How does a binder hold a surface that mixes oily aromatic rings, charged side chains and exposed backbone? The rings call for close nonpolar contact, while the polar groups need partners to replace the water they give up. This is the problem a nanobody faces on a DUF4430 domain-containing protein from gobies (Gobiidae).

Target sequence: MTPTIVFLLLPLLLLPEVRTKEYEFVPIEIKVVNSVKDTPAETFGASVVKGGILLGAMRRLMSSNIGFKFSIQEDEHFGPFLESVNGLSGSDRDHTYWELLVKTPTGETIRLDAGIGCYVPKAHEQIILNFNKW

Starting nanobody: EVQLAESGGGLVEPGGSLRLSCAASGRNLRFPMLGWGRQAPGKQRELVATIIRDGTTNYVDSVKGRFTISRDNAKNTVYLQMNSLKPEDTAVYYCNAIAFDLAQRVPDSWGQGTQVTVSS

Backbone model:
């Protein structure tokens, strides 16, 4: 009788693996720069769960409703990449994109080698979202 | 790593035509812009024509009306139809690509070049 197999699978899906976990957060900054129009930069205090990815911190910052908004475009194979910040989108026609940089606590500025869906920030890093030309 | 495979160069008489082609490829790459540059003897390399994914083109003045750039987005292949060729068009023609991996721009890429010679 085939019905018995279905009932055995349902109890496994109902196991209480949901934890109300107290997350450790590390402080970071998110800085928005427009190198195309040279408008004033905006810096936001943010946090990321320890070991968490930049996208999570950006979503948390956006949810705080303090003037940081962004959108992503999903790549079928490589996941999300940053499309717009505060309504400003990269454009092939205008030769513009959102460049991802980090300023380390020691003051070094480097390009990220991962997208927002993969980068794990360290405490006291300043993540720079730079609208730039190509 | 960006790979650019050019073809279509050769010797042609003034007033003649050639069609250049270049396939752009690479693991995990997007190509928002493809193009052609050229380098004549004793001169600096110059961009000649560019095309973005939506088909919008740009040309230097010296080739407007004579050259047509096009692309096949499915193949990431760019073409340059060169008509009404002049001796001044003699150069090595290089495929050019602007490429991004994930969300970051990679360094500009140029092909190995294909010789175009316009002479009697």
């Amino acid at each position: 009788m085939t019905p018995t197999i279905v009932f055995l699978l349902l109890p496994l899906l109902l196991l209480p693996e949901v934890r109300t976990k107290e997350y450790e957060f590390v402080p970071i900054e998110i800085k928005v720069v427009n190198s195309v129009k040279d408008t004033p930069a905006e810096t936001f205090g943010a946090s990321v769960v320890k070991g968490g990815i930049l996208l999570g911190a950006m979503r948390r910052l956006m949810s705080s409703n303090i003037g940081f908004k962004f959108s992503i475009q999903e790549d079928e194979h490589f996941g999300p990449f940053l499309e717009s910040v505060n309504g400003l989108s990269g454009s092939d026609r205008d030769h513009t994109y959102w460049e991802l940089l980090v300023k380390t606590p020691t003051g070094e500025t480097i390009r990220l080698d991962a997208g927002i869906g993969c980068y794990v920030p360290k405490a006291h890093e300043q993540i720079i979202l730079n609208f730039n030309k190509w | 790593e960006v790979q650019l495979a050019e073809s279509g160069g050769g010797l042609v008489e003034p007033g003649g035509s050639l069609r250049l082609s270049c396939a752009a490829s690479g693991r995990n790459l997007r190509f928002p812009m493809l193009g052609w540059g050229r380098q004549a003897p004793g001169k600096q390399r110059e961009l000649v024509a560019t095309i973005i994914r939506d088909g919008t083109t740009n040309y230097v003045d010296s080739v407007k009306g004579r050259f047509t750039i096009s692309r096949d987005n499915a193949k990431n292949t760019v073409y340059l139809q060169m008509n009404s060729l002049k001796p001044e068009d003699t150069a090595v023609y290089y495929c050019n690509a602007i490429a991004f991996d994930l969300a970051q721009r990679v360094p500009d890429s140029w092909g190995q070049g294909t010789q175009v010679t316009v002479s009697s």

All structures and binding effects here are inferred by computation, and none is an observation. Residues are numbered sequentially along each chain, without an antibody numbering scheme. Each mutant is compared with the working design, the best one so far, and every edit is on the binder.

## Phenylalanine at 98

Q: What is the net effect on binding of I98->F?

A: A large predicted loss. I98, in CDR3, rests against the target's W134, and with phenylalanine the complex cannot be modelled reliably. The ring may be too bulky for the space.

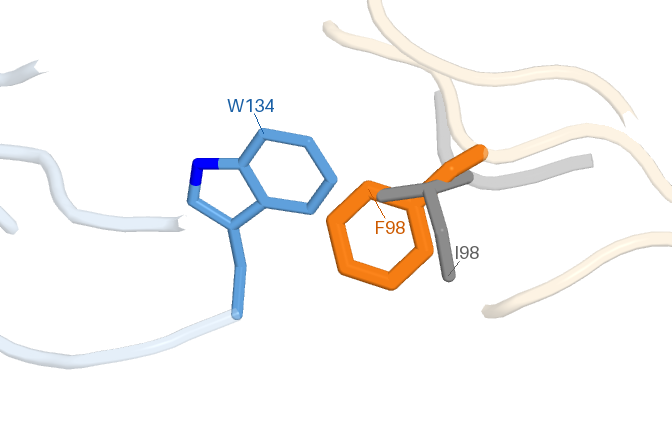
I98->F beside the target's W134, with the old side chain gray, the new one orange and target residues blue. Throughout, dashed lines are the polar contacts of just the one model drawn; some don't hold up in repeat predictions, and the text doesn't count them.

## Proline at 102

Q: Does L102->P reduce affinity?

A: No, predicted affinity seems steady. The CDR3 leucine lies against the target's F78, whereas proline, in a different pose, meets the target's L112, D113 and A114. One set of contacts may offset the other. We keep leucine.

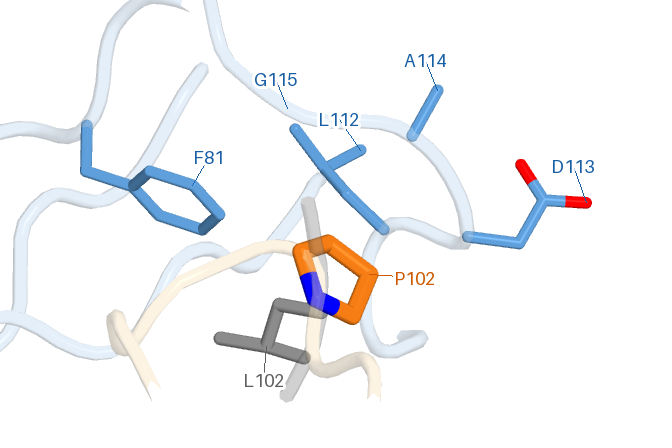
L102->P near the target's L112, D113 and A114, with the old binder laid onto the new pose.

## Tyrosine at 32

Q: How would you characterise the impact of P32->Y on the bound state?

A: It is predicted to be destabilised. P32, in CDR1, sits against the target's W134, and the mutant finds no dependable pose. Tyrosine may crowd the tryptophan, or the loop may need proline's rigidity.

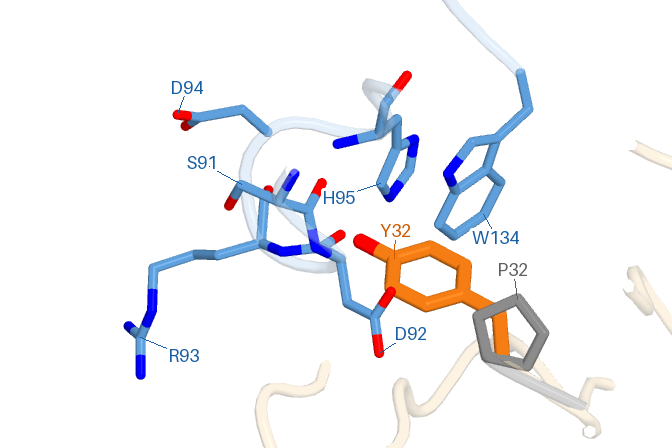
P32->Y laid onto the earlier pose, near the target's D92, R93, H95 and W134.

## Tyrosine at 53

Q: Would R53->Y strengthen the binder's grip?

A: No, the predicted grip is much weaker. R53, in CDR2, only grazes the target's D92, yet tyrosine leaves the binding mode uncertain. Positive charge near that aspartate may matter more than the light contact suggests.

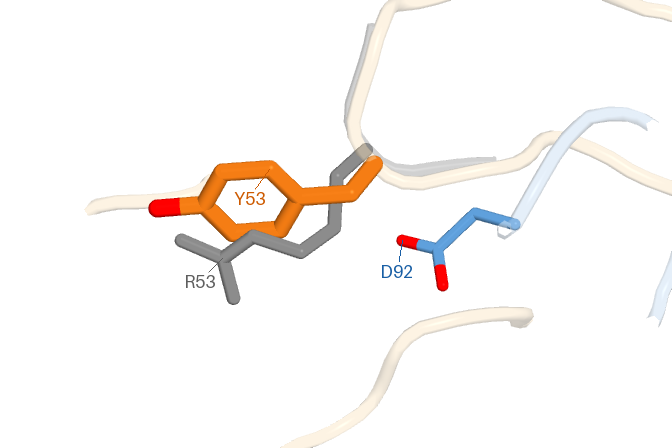
R53->Y laid onto the earlier pose, beside the target's D92.

## Glutamate at 102

Q: What is the expected binding outcome of L102->E?

A: Probably unchanged binding. Glutamate leans on the target's F78 as leucine does, presumably through its nonpolar stem. The binder's A103 gains contact with the target's A114, while its Q104 stops packing against the target's L100. Leucine stays.

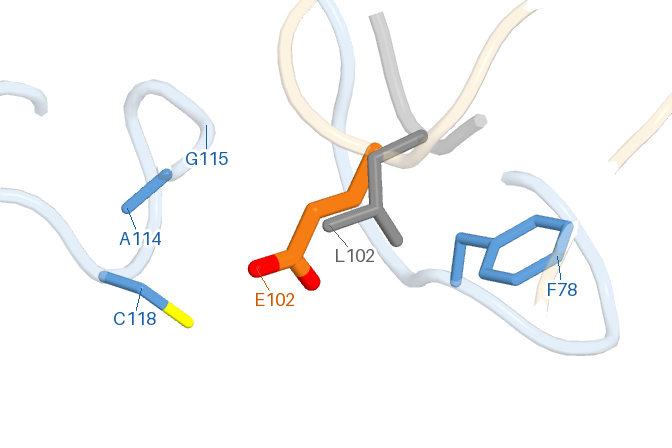
L102->E among the target's F78, A114, G115 and C118.

## Tryptophan at 105

Q: Would R105->W make the binder better?

A: Yes, the prediction is far better. R105, in CDR3, lies against the target's Y97 and W134, and its backbone hydrogen-bonds to the target's R111. Tryptophan instead packs against R111, and the pose shifts. The binder's F100 and Q104 now reach the target's F81, and its A103 meets A114, although Q104 gives up hydrogen bonds to the backbone of the target's L100 and L112.

A flat indole suits an arginine neighbour, and the swap removes a positive charge near another. Either could contribute, as could the reseated loop. This mutant becomes the working design.

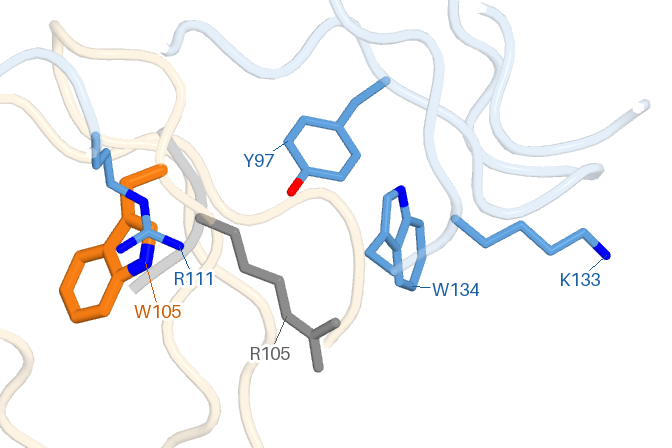
R105->W among the target's Y97, R111, K133 and W134.

## Tyrosine at 107

Q: What is the net effect on binding of P107->Y?

A: A predicted net gain. Neither residue at this CDR3 position keeps steady contact with the target, but the binder's W105 gains a hydrogen bond to the backbone of the target's L112. The effect is probably indirect, perhaps through a change in loop shape. We carry Y107 forward.

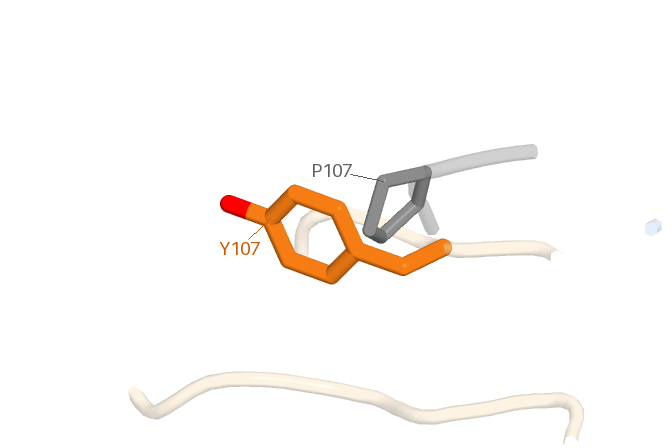
P107->Y, with no target residue close enough to be drawn.

## Aspartate at 98

Q: Does I98->D reduce affinity?

A: Yes, predicted affinity falls sharply. Isoleucine offers the target's W134 a nonpolar surface, and with aspartate no trustworthy pose emerges. Burying a charge against that ring is likely to be costly.

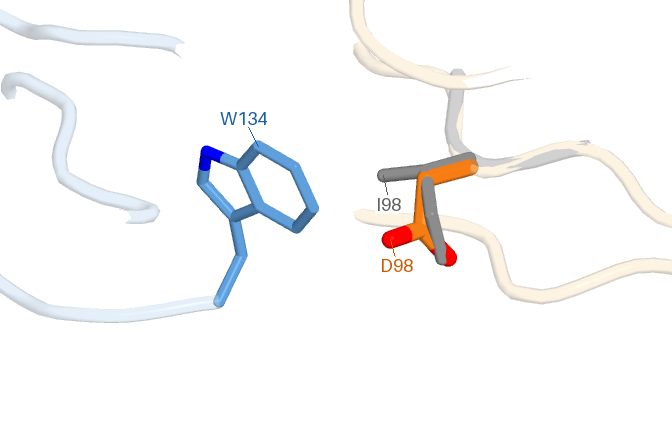
I98->D laid onto the earlier pose, beside the target's W134.

## Leucine at 98

Q: How does I98->L affect the bound state?

A: The modelled bound state is destabilised, though leucine still touches the target's W134. The contacts do not explain the loss. Since phenylalanine and aspartate also fare badly, the position seems to need isoleucine's branched shape as well as its oiliness.

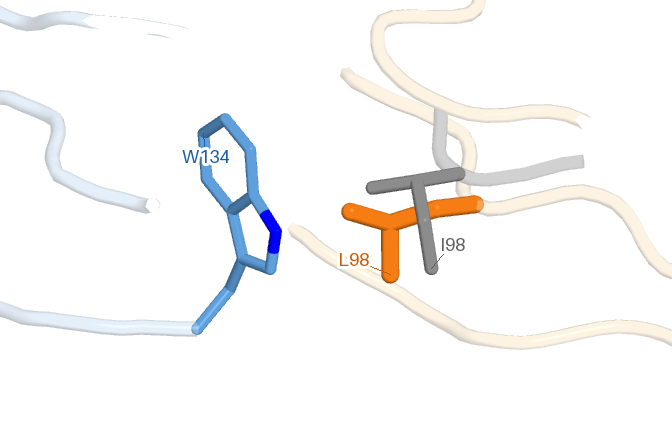
I98->L beside the target's W134.

## Valine at 104

Q: Would Q104->V tighten the grip?

A: No, it is predicted to weaken it greatly. In the working design, this CDR3 glutamine nestles against the target's F81, L82 and L100 and hydrogen-bonds to the backbone of L82 and W98. The valine mutant has no reliable pose, plausibly because its short side chain can neither reach as far nor form hydrogen bonds.

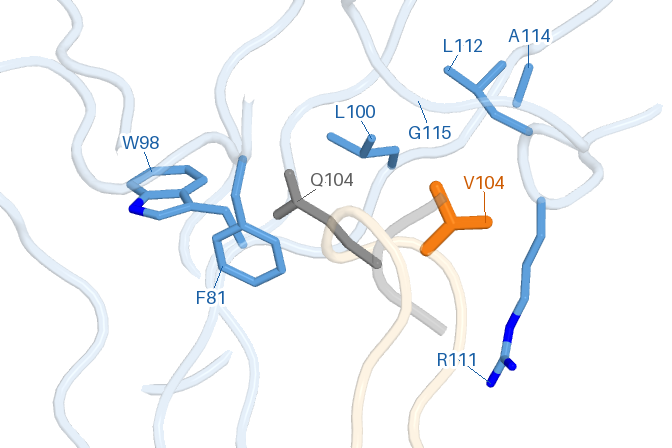
Q104->V laid onto the earlier pose, near the target's F81, W98 and L100.

## Asparagine at 103

Q: What binding outcome do we expect from A103->N?

A: Probably diminished binding. The CDR3 alanine touches the target's A114, and asparagine adds contact with its D113. More contact need not help: the amide may shed water without finding a hydrogen-bond partner.

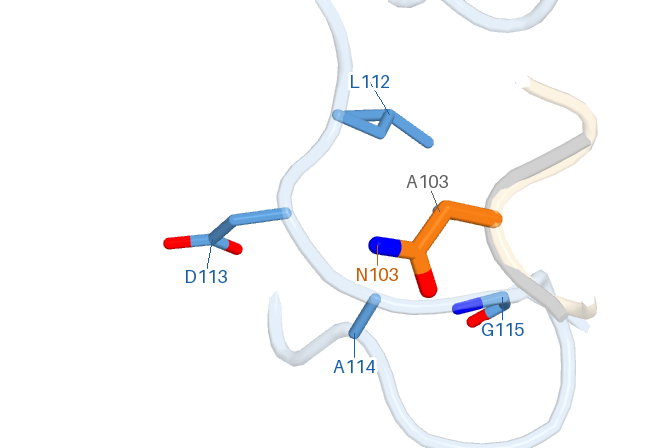
A103->N beside the target's L112, D113, A114 and G115.

## Tyrosine at 104

Q: Would Q104->Y make the binder better?

A: Probably not; the prediction is far worse. Tyrosine keeps glutamine's packing partners and its hydrogen bond to the target's L82 backbone, and also presses on Y97 and W98, but the bond to the W98 backbone is gone. The target's F81 now meets the binder's L102 in place of its F100. Together with valine, this suggests that the site needs a slim amide able to both donate and accept hydrogen bonds.

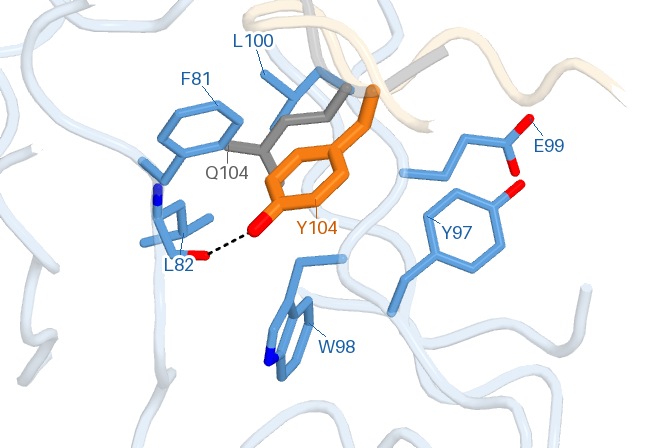
Q104->Y among the target's F81, L82, Y97, W98 and L100.

## Lysine at 28

Q: What is the net effect on binding of N28->K?

A: No net effect is predicted. Both side chains lie against the target's F78 from CDR1, and the added length and charge bring no apparent benefit. The working design stands.

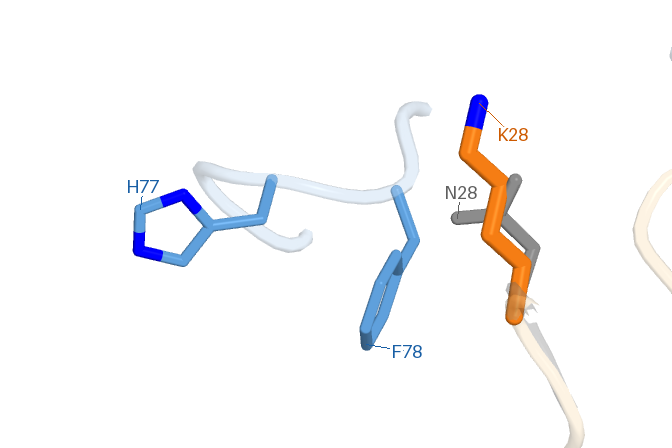
N28->K near the target's H77 and F78.

## Glycine at 28

Q: Does N28->G reduce affinity?

A: No, predicted affinity seems to increase. Glycine retains little of asparagine's contact with the target's F78, but the binder's neighbouring R27 now settles against that ring. Removing the side chain may give the loop the room or flexibility to put arginine there. G28 joins the working design.

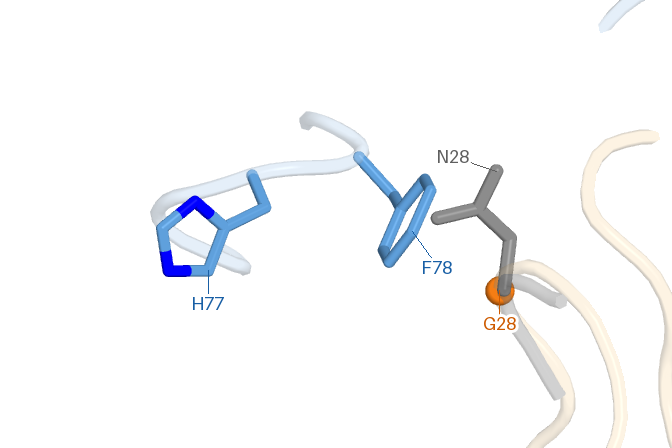
N28->G near the target's H77 and F78.

## Serine at 28

Q: What does G28->S do to the bound state?

A: It destabilises the modelled complex. Serine restores packing on the target's F78, and the binder's R27 loses it. The binder's R53 also loses a backbone hydrogen bond to the target's D92, and its F100 leaves W134, although its L102 gains contact with F81. Even a small side chain appears to undo glycine's advantage.

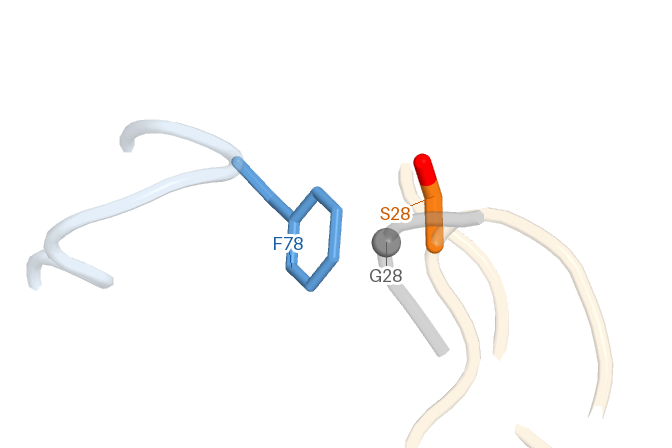
G28->S beside the target's F78.

## Valine at 102

Q: Would L102->V strengthen the grip?

A: No, predicted binding stays roughly where it is. Valine still touches the target's F78 but lacks leucine's backbone hydrogen bond with the target's G115. As with proline and glutamate, the position seems tolerant, and leucine remains.

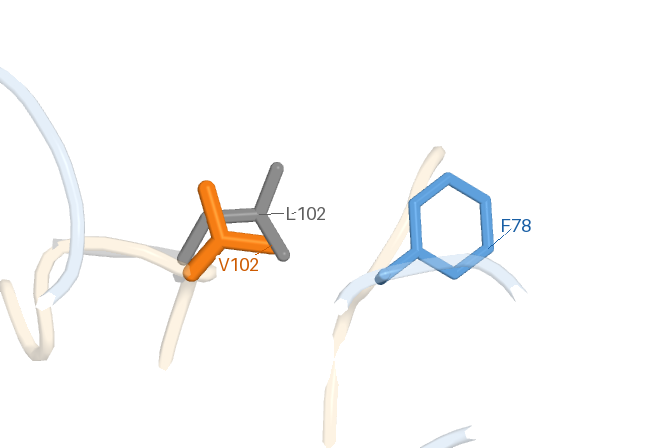
L102->V beside the target's F78.

## What this target wants

The best design carries N28->G/R105->W/P107->Y. It is predicted to bind far better than the start, with a confidently modelled interface.

Final sequence: EVQLAESGGGLVEPGGSLRLSCAASGRGLRFPMLGWGRQAPGKQRELVATIIRDGTTNYVDSVKGRFTISRDNAKNTVYLQMNSLKPEDTAVYYCNAIAFDLAQWVYDSWGQGTQVTVSS

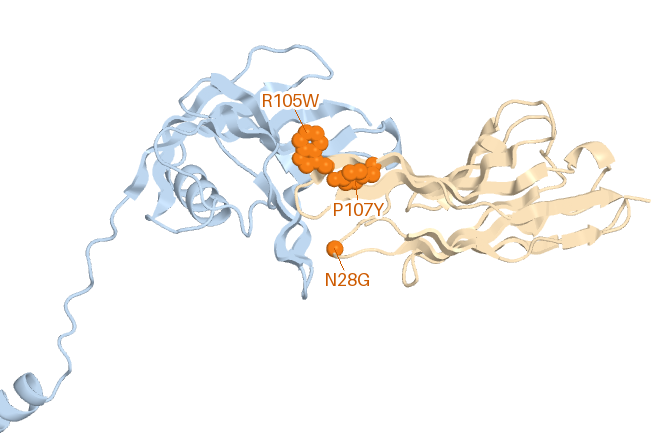
The whole final complex, with the target pale blue, the binder pale orange and the side chains that differ from the start as orange spheres.

The predictions favor a close nonpolar fit around the target's W134, supplied by the binder's P32, M33, I98, F100 and V106. They also favor glutamine at 104 to pair with the backbone of the target's L82 and W98, a small alanine at 103 against A114, and tryptophan at 105 against R111. In CDR2, the binder's R53 and D54 form salt bridges with the target's D92 and R93 respectively, supported by I52 and T56.

Glycine at 28 and tyrosine at 107 seem to help by positioning their neighbours, while 102 accepts varied side chains. The predictions argue against aromatic rings at 32, 53, 98 and 104, against charge or even leucine at 98, against valine at 104, and against asparagine at 103. Here, the shape of a side chain and its polar partners appear to count for more than extra contact.